Side-chain swaps in a minibinder against a DUF305 domain protein

The target is a DUF305 domain-containing protein from Pseudomonadota, and the sequence used here may be just one domain of it. The site is a helical surface rich in methionine, with a small alanine near its middle and polar side chains interspersed.

Target sequence: MLVRTLTFAAALACAAPALAAEHDHGTMQGPSFELPAACKAASAGKEGSMKDKQGHMSMAMQGMPGRATEAQKGLQHAMMQMNAPMMQGMMASDADVAWICAMIPHHQGAVAMAQVGLKNGDDAEAKKIAEKTVREQEKSIAELKSWLERHDTKASGGKR

Starting minibinder, 73 residues: QTVREEFEEFLREVDALDSPEDRARLAIDYYQYMMDNYGDILFSDDPEEQEIGGLTMQALQVMQGIMMQYFQQ

A model of the two together, with the target as the first chain:
Amino acid sequence: MLVRTLTFAAALACAAPALAAEHDHGTMQGPSFELPAACKAASAGKEGSMKDKQGHMSMAMQGMPGRATEAQKGLQHAMMQMNAPMMQGMMASDADVAWICAMIPHHQGAVAMAQVGLKNGDDAEAKKIAEKTVREQEKSIAELKSWLERHDTKASGGKR
Amino acid sequence: QTVREEFEEFLREVDALDSPEDRARLAIDYYQYMMDNYGDILFSDDPEEQEIGGLTMQALQVMQGIMMQYFQQ
């Protein structure tokens, strides 16, 4: 009783990539609220100023150092104007309504800040940016209001 | 009515409310009222307006603090 064994070595090495990319169940990260380094430098406090015996800076009598400028006051005023309507909009119980209602006065605040630039600035390119900002924000406001009009039932919150 | 009287009225009204939501809604309404009527003078250099502007700023800060009570629950 025969027979010679022929060994079939079929080594088919399938190199499957050993690493399935691990799915990160994390949510999308929010935006960074980092102030650009140039803005930090431009807003840095005054150093090396000397006060005279009357409590004034050595240059205080000519420009009243430490006082807010008209532009600075206007920007702060714009931020204060949007506070109440934003807080009210956020109190909507529907999540879509809440963020849309809060975004309308937020964008109106951005318009008011750009108008501060148009009134108080002197750089022609910065004024063009401010004009573009006004147009873009007004367009976005109209889109947000249009959404509210089309979703009247959600905005009404189950009418009383 | 003066800003001081309006602010004192707000404080009496808000003190009578039990709910953080009701207090926040009242504070929102008064904050808006203060901005509508006195917002233009908040940062005025006019000495006659600075007392009113200062009182208004103080009222707005208190109202803002009360608004936040709804979100701190």

At the start, the binder's second and third helices lie against the target from Met80 to Met91, and the loop between them reaches target Lys73, Gln76 and His77. All structures and effects described here are computed predictions, and no binding has been measured. Each design is made from the best one so far, called the reference, and compared with it.

The first design has glutamate in place of Asp46, a binder loop residue with no lasting contact with the target. It ranks about level with the start, which remains the reference. The longer side chain keeps the same charge and likewise finds no partner.

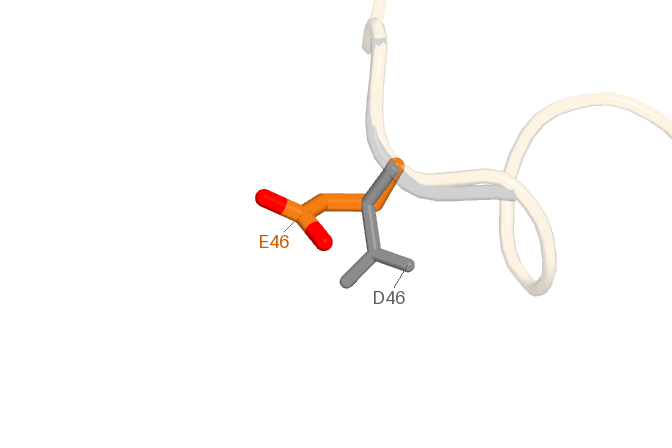
Glutamate (orange) in place of binder Asp46 (gray); target residues, blue in the close-ups, are too distant to be drawn here. Only one of the repeated predictions is pictured each time, with dashes for its possible hydrogen bonds; the text goes by what most predictions agree on, which may be fewer bonds.

On the second helix, methionine goes in place of binder Ile28, which rests against target Ala84, Met87 and Gln88. Predicted affinity falls, and isoleucine stays. The binder can no longer be placed reliably, so the reason is a guess: a long, flexible chain may fit this spot less well than a compact, branched one.

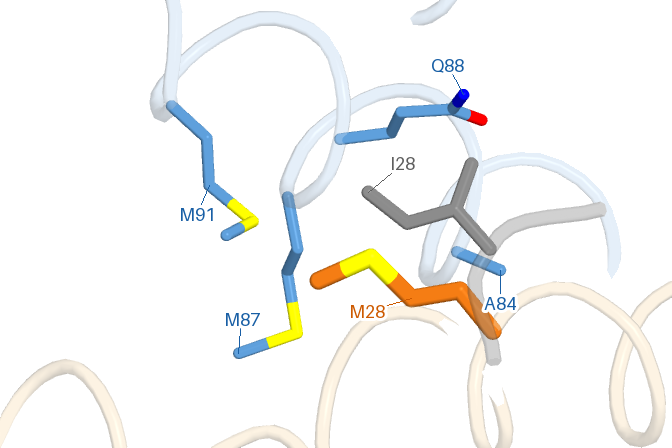
Methionine in place of binder Ile28, with target Ala84, Met87, Gln88 and Met91.

Phenylalanine in place of Gln64 changes a residue on the binder's third helix that only grazes target Asn83. The design comes out ahead in the prediction and becomes the reference. The ring lies against Asn83, and probably helps by covering surface that the glutamine leaves loosely filled.

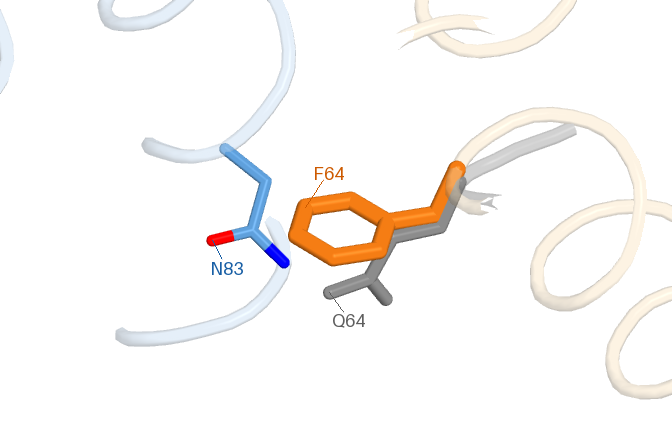
Phenylalanine in place of binder Gln64, with target Asn83.

The next design pairs arginine in place of binder Asp40, at the fringe of target His77, with glutamate in place of binder Phe71, which covers target Met87 and Met90. The calculation strongly disfavors the pair, and neither swap is kept. No dependable bound arrangement emerges. Putting a charge where a ring meets methionines is the likelier cause, though this design does not separate the two changes.

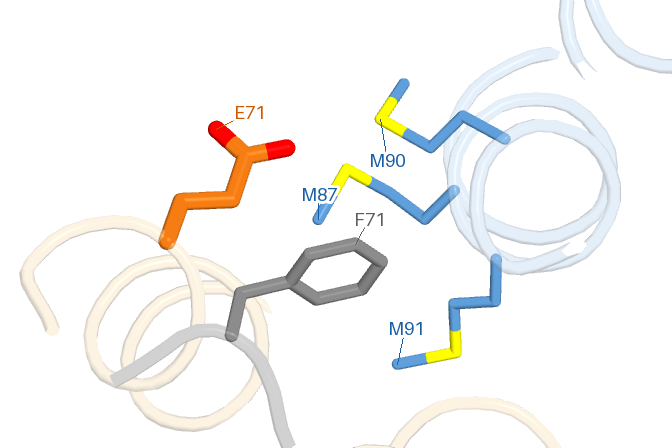
Glutamate in place of binder Phe71, with target Met87, Met90 and Met91.

Valine goes in place of both Ile28 and Leu60 of the binder. The isoleucine meets target Ala84, Met87 and Gln88, while the leucine just brushes target Met80. This design ranks lower and is set aside. The binder shifts: its Val28 does not reach Met87, its Val60 only skims target Asn83, and its Phe43 loses contact with target His77 and Met80 and a backbone hydrogen bond to Lys73. The shorter side chains may underfill the interface, but either could be responsible.

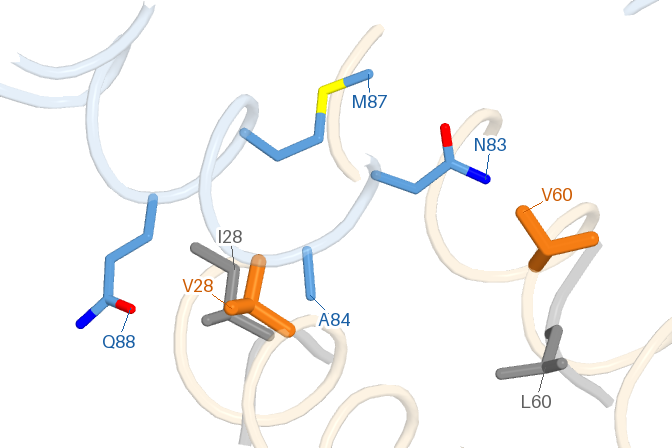
Valine in place of binder Ile28 and Leu60, with target Asn83, Ala84, Met87 and Gln88 and the old binder overlaid on the new pose.

Another design combines tryptophan in place of binder Ile28 with arginine in place of binder Tyr31. Both old residues touch target Ala84, and the tyrosine also lies against target Asn83 and hydrogen bonds to it. Predicted affinity falls sharply, so the reference stands. With no trustworthy model of the complex, one can only infer that a bulky ring, a new charge or both are hard to accommodate around Ala84.

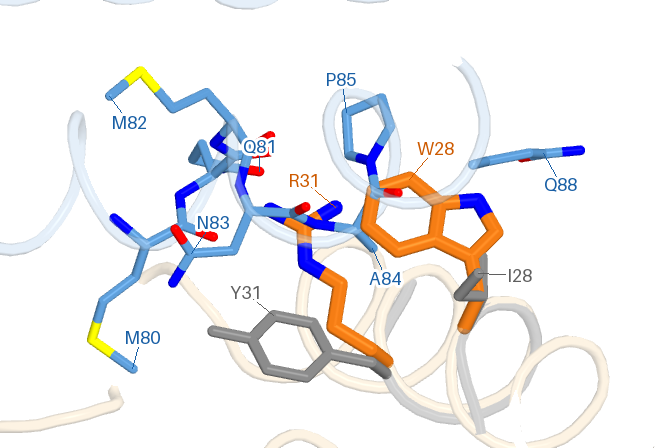
Tryptophan and arginine in place of binder Ile28 and Tyr31, overlaid on the earlier pose, with target Met80 through Pro85 and Gln88.

Asparagine in place of Tyr31 alters the binder's contact with target Asn83 and Ala84 while leaving Ile28 alone. It comes out far behind in the prediction and is dropped. The binder's placement is uncertain. Asparagine can form hydrogen bonds, but it probably lacks the reach and the broad face of the tyrosine.

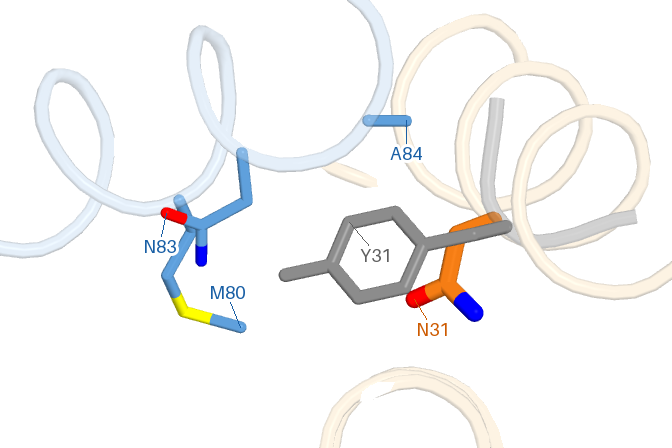
Asparagine in place of binder Tyr31, overlaid on the earlier pose, with target Met80, Asn83 and Ala84.

Glutamine in place of the same Tyr31 offers target Asn83 and Ala84 a longer amide. This swap is expected to hurt badly as well, and tyrosine is retained. Again the prediction settles on no reliable arrangement. An extra carbon of reach is not enough, which suggests that the aromatic ring itself matters.

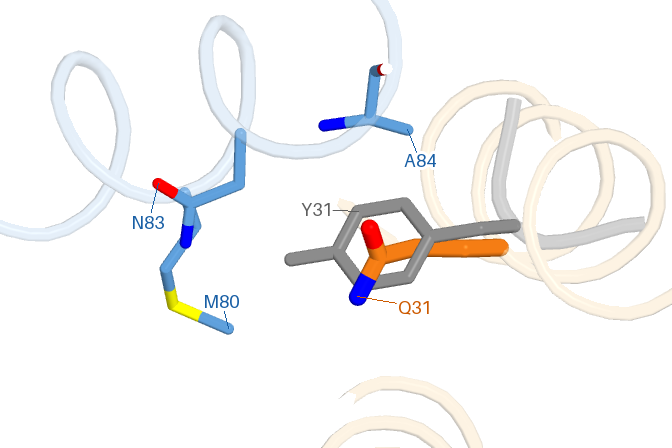
Glutamine in place of binder Tyr31, with target Met80, Asn83 and Ala84.

In the binder's loop, glutamate goes in place of Asp40, which has only glancing contact with target His77. Predicted affinity is essentially unchanged, and the reference keeps aspartate. Glutamate stays just as marginal to His77, so its added length seems to offer nothing.

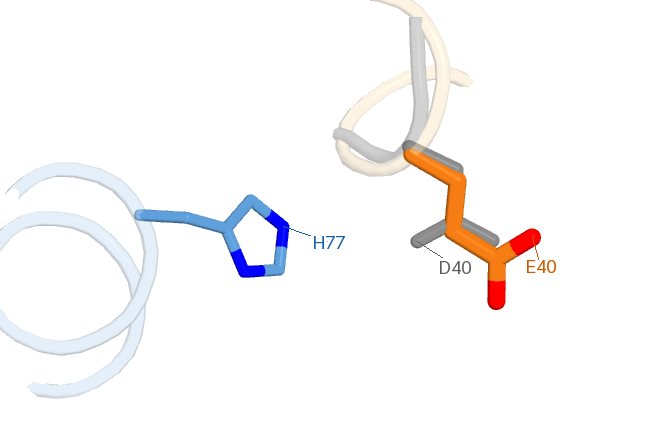
Glutamate in place of binder Asp40, with target His77.

Glycine in place of binder Glu21 comes together with tryptophan in place of binder Phe71. The glutamate hardly reaches target Met91, whereas the phenylalanine sits on target Met87 and Met90. The design ranks lower and is not carried forward. Gly21 remains peripheral, and Trp71 keeps Met90 but misses Met87. Although new contacts form elsewhere, binder Tyr31 leaves target Asn83 and binder Phe43 loses its backbone bond to target Lys73. The larger ring may fit poorly, or glycine may loosen the second helix.

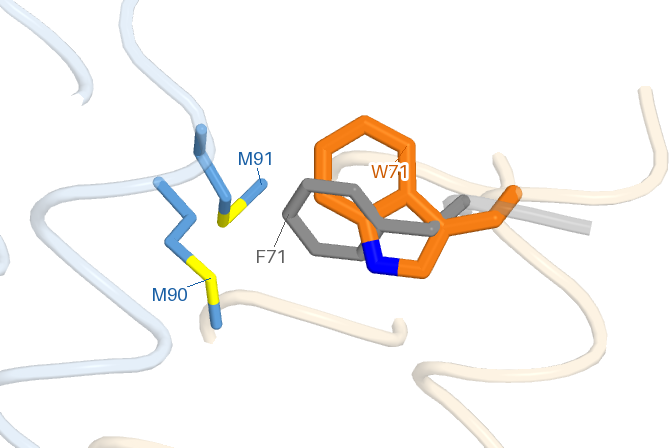
Tryptophan in place of binder Phe71, with target Met90 and Met91 and the old binder overlaid on the new pose.

Aspartate in place of Gly39 adds a side chain where the binder's loop makes a backbone hydrogen bond to target His77. The calculation has no real preference, so glycine stays. Asp39 both hydrogen bonds to His77 and leans on it, and binder Glu21 picks up target Met91, but binder Leu42 loses target Met80. The gains and the loss may simply cancel.

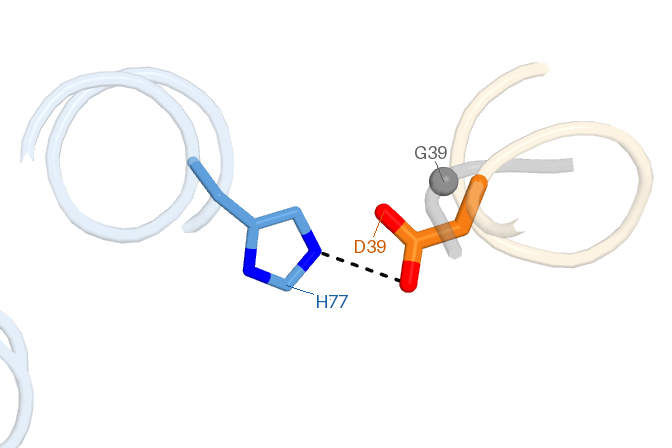
Aspartate in place of binder Gly39, with target His77.

Serine in place of binder Ile28 puts a small polar group where the isoleucine spans target Ala84, Met87 and Gln88. The design ranks far lower and is discarded. Ser28 touches Gln88 and hydrogen bonds to it but gives up Ala84 and Met87, and surrounding contacts rearrange. A hydrogen bond appears to be poor compensation for the lost nonpolar packing.

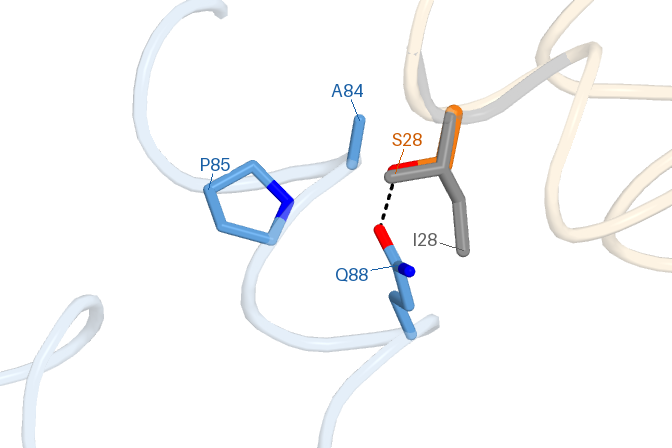
Serine in place of binder Ile28, with target Ala84, Pro85 and Gln88 and the old binder overlaid on the new pose.

The next design has glutamine in place of binder Arg25, which lies along target Met91, and tyrosine in place of binder Met57, which touches target Met80. Predicted affinity rises, and both swaps enter the reference. Gln25 hydrogen bonds to target Gln88, and Tyr57 keeps the contact with Met80. Binder Ala24 now meets Met91, and binder Leu60 closes in on Met80. The new bond and the fuller packing are both plausible causes, and neither swap can take the credit alone.

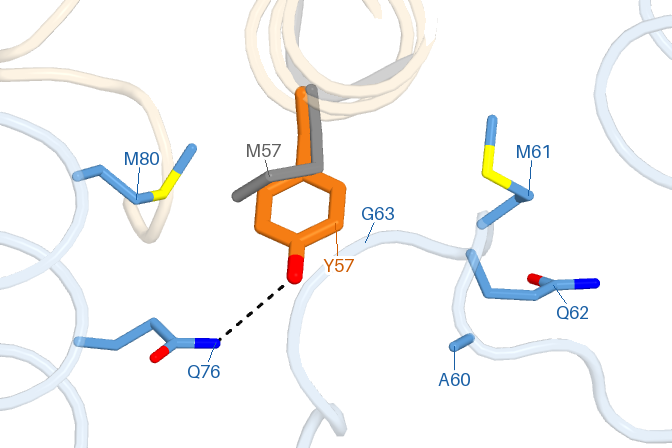
Tyrosine in place of binder Met57, with target Ala60 through Gly63, Gln76 and Met80 and the old binder overlaid on the new pose.

Methionine then goes in place of binder Leu60, which now rests on target Met80. The swap is favored by the calculation and is carried forward. Met60 holds the same contact, and binder Met35 gains one with target His77. An unbranched, flexible side chain may mold itself to the target methionine better than leucine does.

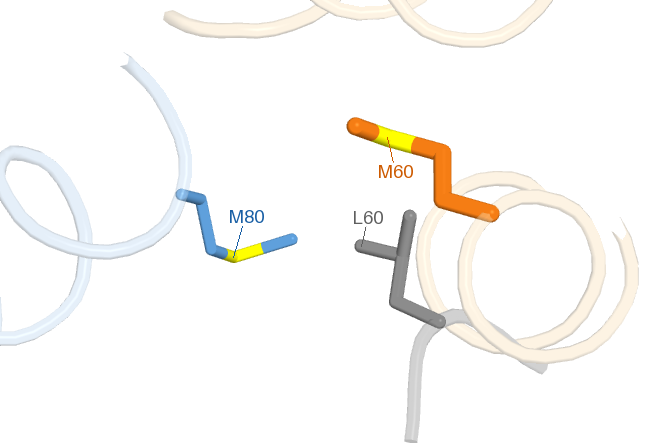
Methionine in place of binder Leu60, with target Met80.

Glutamate in place of Asp18 changes a binder loop position that has no consistent target partner. The ranking hardly moves, and the swap is not adopted. Glutamate makes no stable contact either, as might be expected of a conservative change away from the interface.

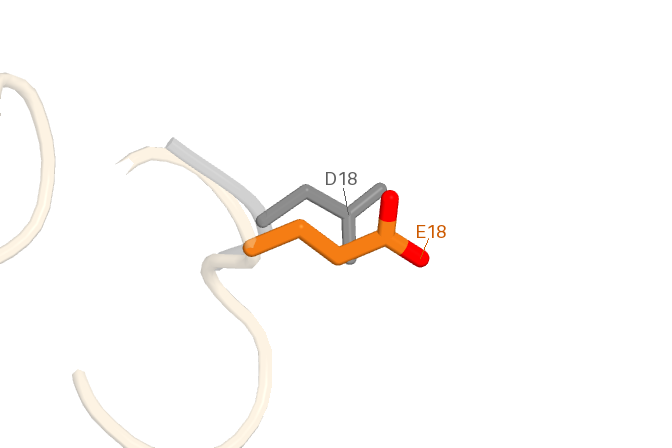
Glutamate in place of binder Asp18, with no target residue near enough to draw.

Next to it, aspartate goes in place of binder Ser19, which also stands clear of the target. This design ranks higher and becomes the reference. Asp19 has no steady target contact, yet binder Gln32 gains target Ala84 and binder Met63 gains Asn83 and Ala84. Meanwhile, binder Tyr31 loses Asn83, hydrogen bond included, and binder Met35 loses target His77. An indirect effect on the start of the second helix is possible, but the contacts do not explain the result.

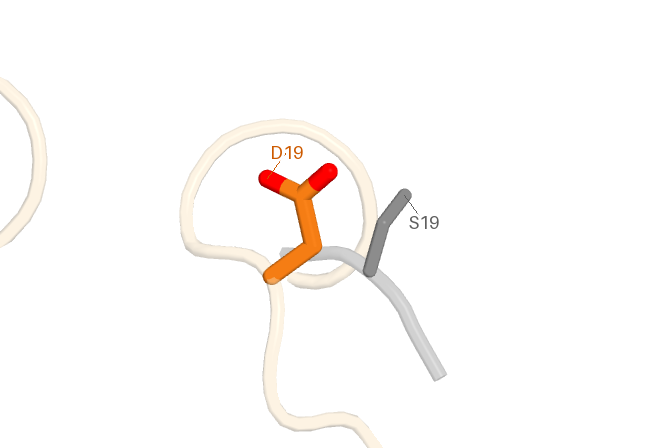
Aspartate in place of binder Ser19, with no target residue near enough to draw.

Arginine in place of binder Ala24 brings a long, charged side chain to a position where a methyl group meets target Met91. It is strongly disfavored by the calculation, and alanine stays. Arg24 contacts target Met87 and Met91 and hydrogen bonds to the Met87 backbone, but the binder shifts. Its Tyr31 and Phe43 regain hydrogen bonds to target Asn83 and Lys73, while its Met63 comes away from Asn83, Ala84 and Met87. The lost central packing probably outweighs the added bonds.

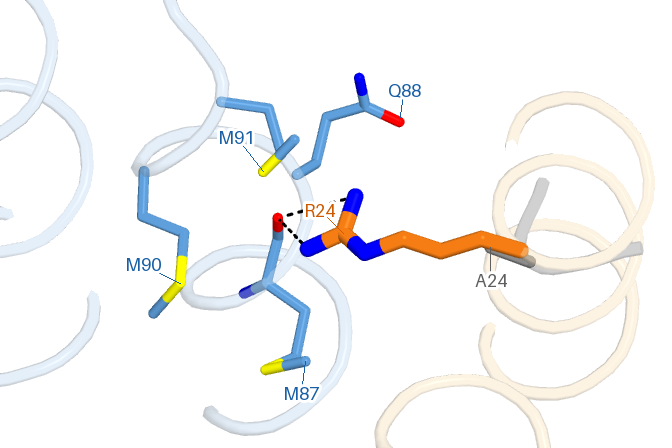
Arginine in place of binder Ala24, with target Met87, Gln88, Met90 and Met91 and the old binder overlaid on the new pose.

Tyrosine in place of binder Met63 changes the residue lying across target Asn83, Ala84 and Met87. Predicted affinity falls steeply, and the reference is unchanged. The modelled complex is too uncertain to read for contacts. A rigid ring with a polar tip may not fit the space that methionine can bend into.

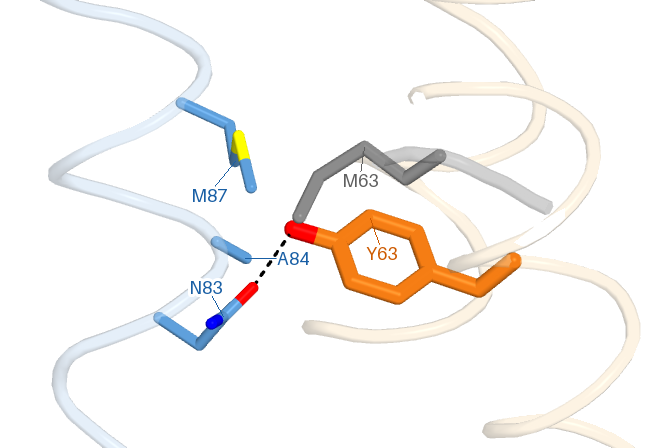
Tyrosine in place of binder Met63, with target Asn83, Ala84 and Met87.

The best design overall carries aspartate in place of Ser19, glutamine in place of Arg25, tyrosine in place of Met57, methionine in place of Leu60 and phenylalanine in place of Gln64. It ranks far higher than the start, and its interface is predicted with confidence.

Final sequence: QTVREEFEEFLREVDALDDPEDRAQLAIDYYQYMMDNYGDILFSDDPEEQEIGGLTYQAMQVMFGIMMQYFQQ

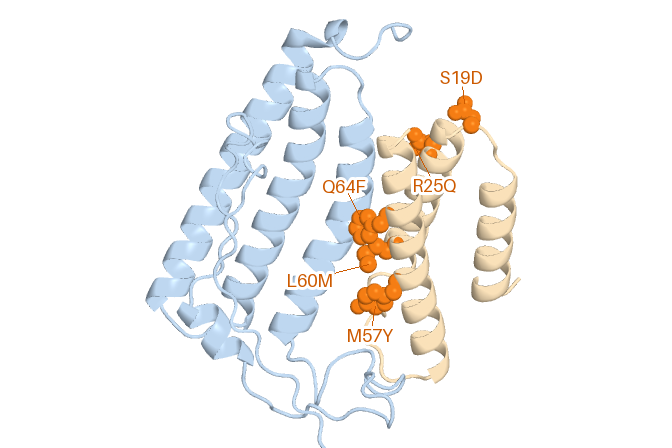
The whole final complex, with the target pale blue, the binder pale orange and the side chains that differ from the start as orange spheres.

The predictions favor a binder that covers the target's methionines and Ala84 with closely fitted nonpolar side chains. At the center, they prefer isoleucine at binder position 28, tyrosine at 31, methionine at 63 and phenylalanine at 64. The ring of Tyr31 seems to matter more than its bond to target Asn83, since in the final design it bonds to the backbone of target Met80 instead.

Around that center, binder Met35, Leu42 and Met60 surround target Met80, with methionine preferred to leucine at 60. Binder Ala24, Met67, Tyr70 and Phe71 cover target Met87, Met90 and Met91. Hydrogen bonds run from binder Gln25 to target Gln88 and from the backbone of binder Gly39 to target His77, while binder Phe43 rests on target Lys73 and Gln76. Gln25 and Tyr57 are supported only as a pair, and Tyr57 is not among the final contacts. Aspartate at binder position 19 is favored for reasons that remain unclear.

The predictions argue against serine or methionine at binder position 28, amides at 31, arginine at 24 and tyrosine at 63. Replacing Phe71, or putting valine or tryptophan at 28, also looks unfavorable, though only paired swaps test these. Lengthening the binder's loop aspartates at 18, 40 or 46 makes little computed difference, and a new hydrogen bond that comes at the cost of packing on target Ala84 and Met87 is expected to hurt.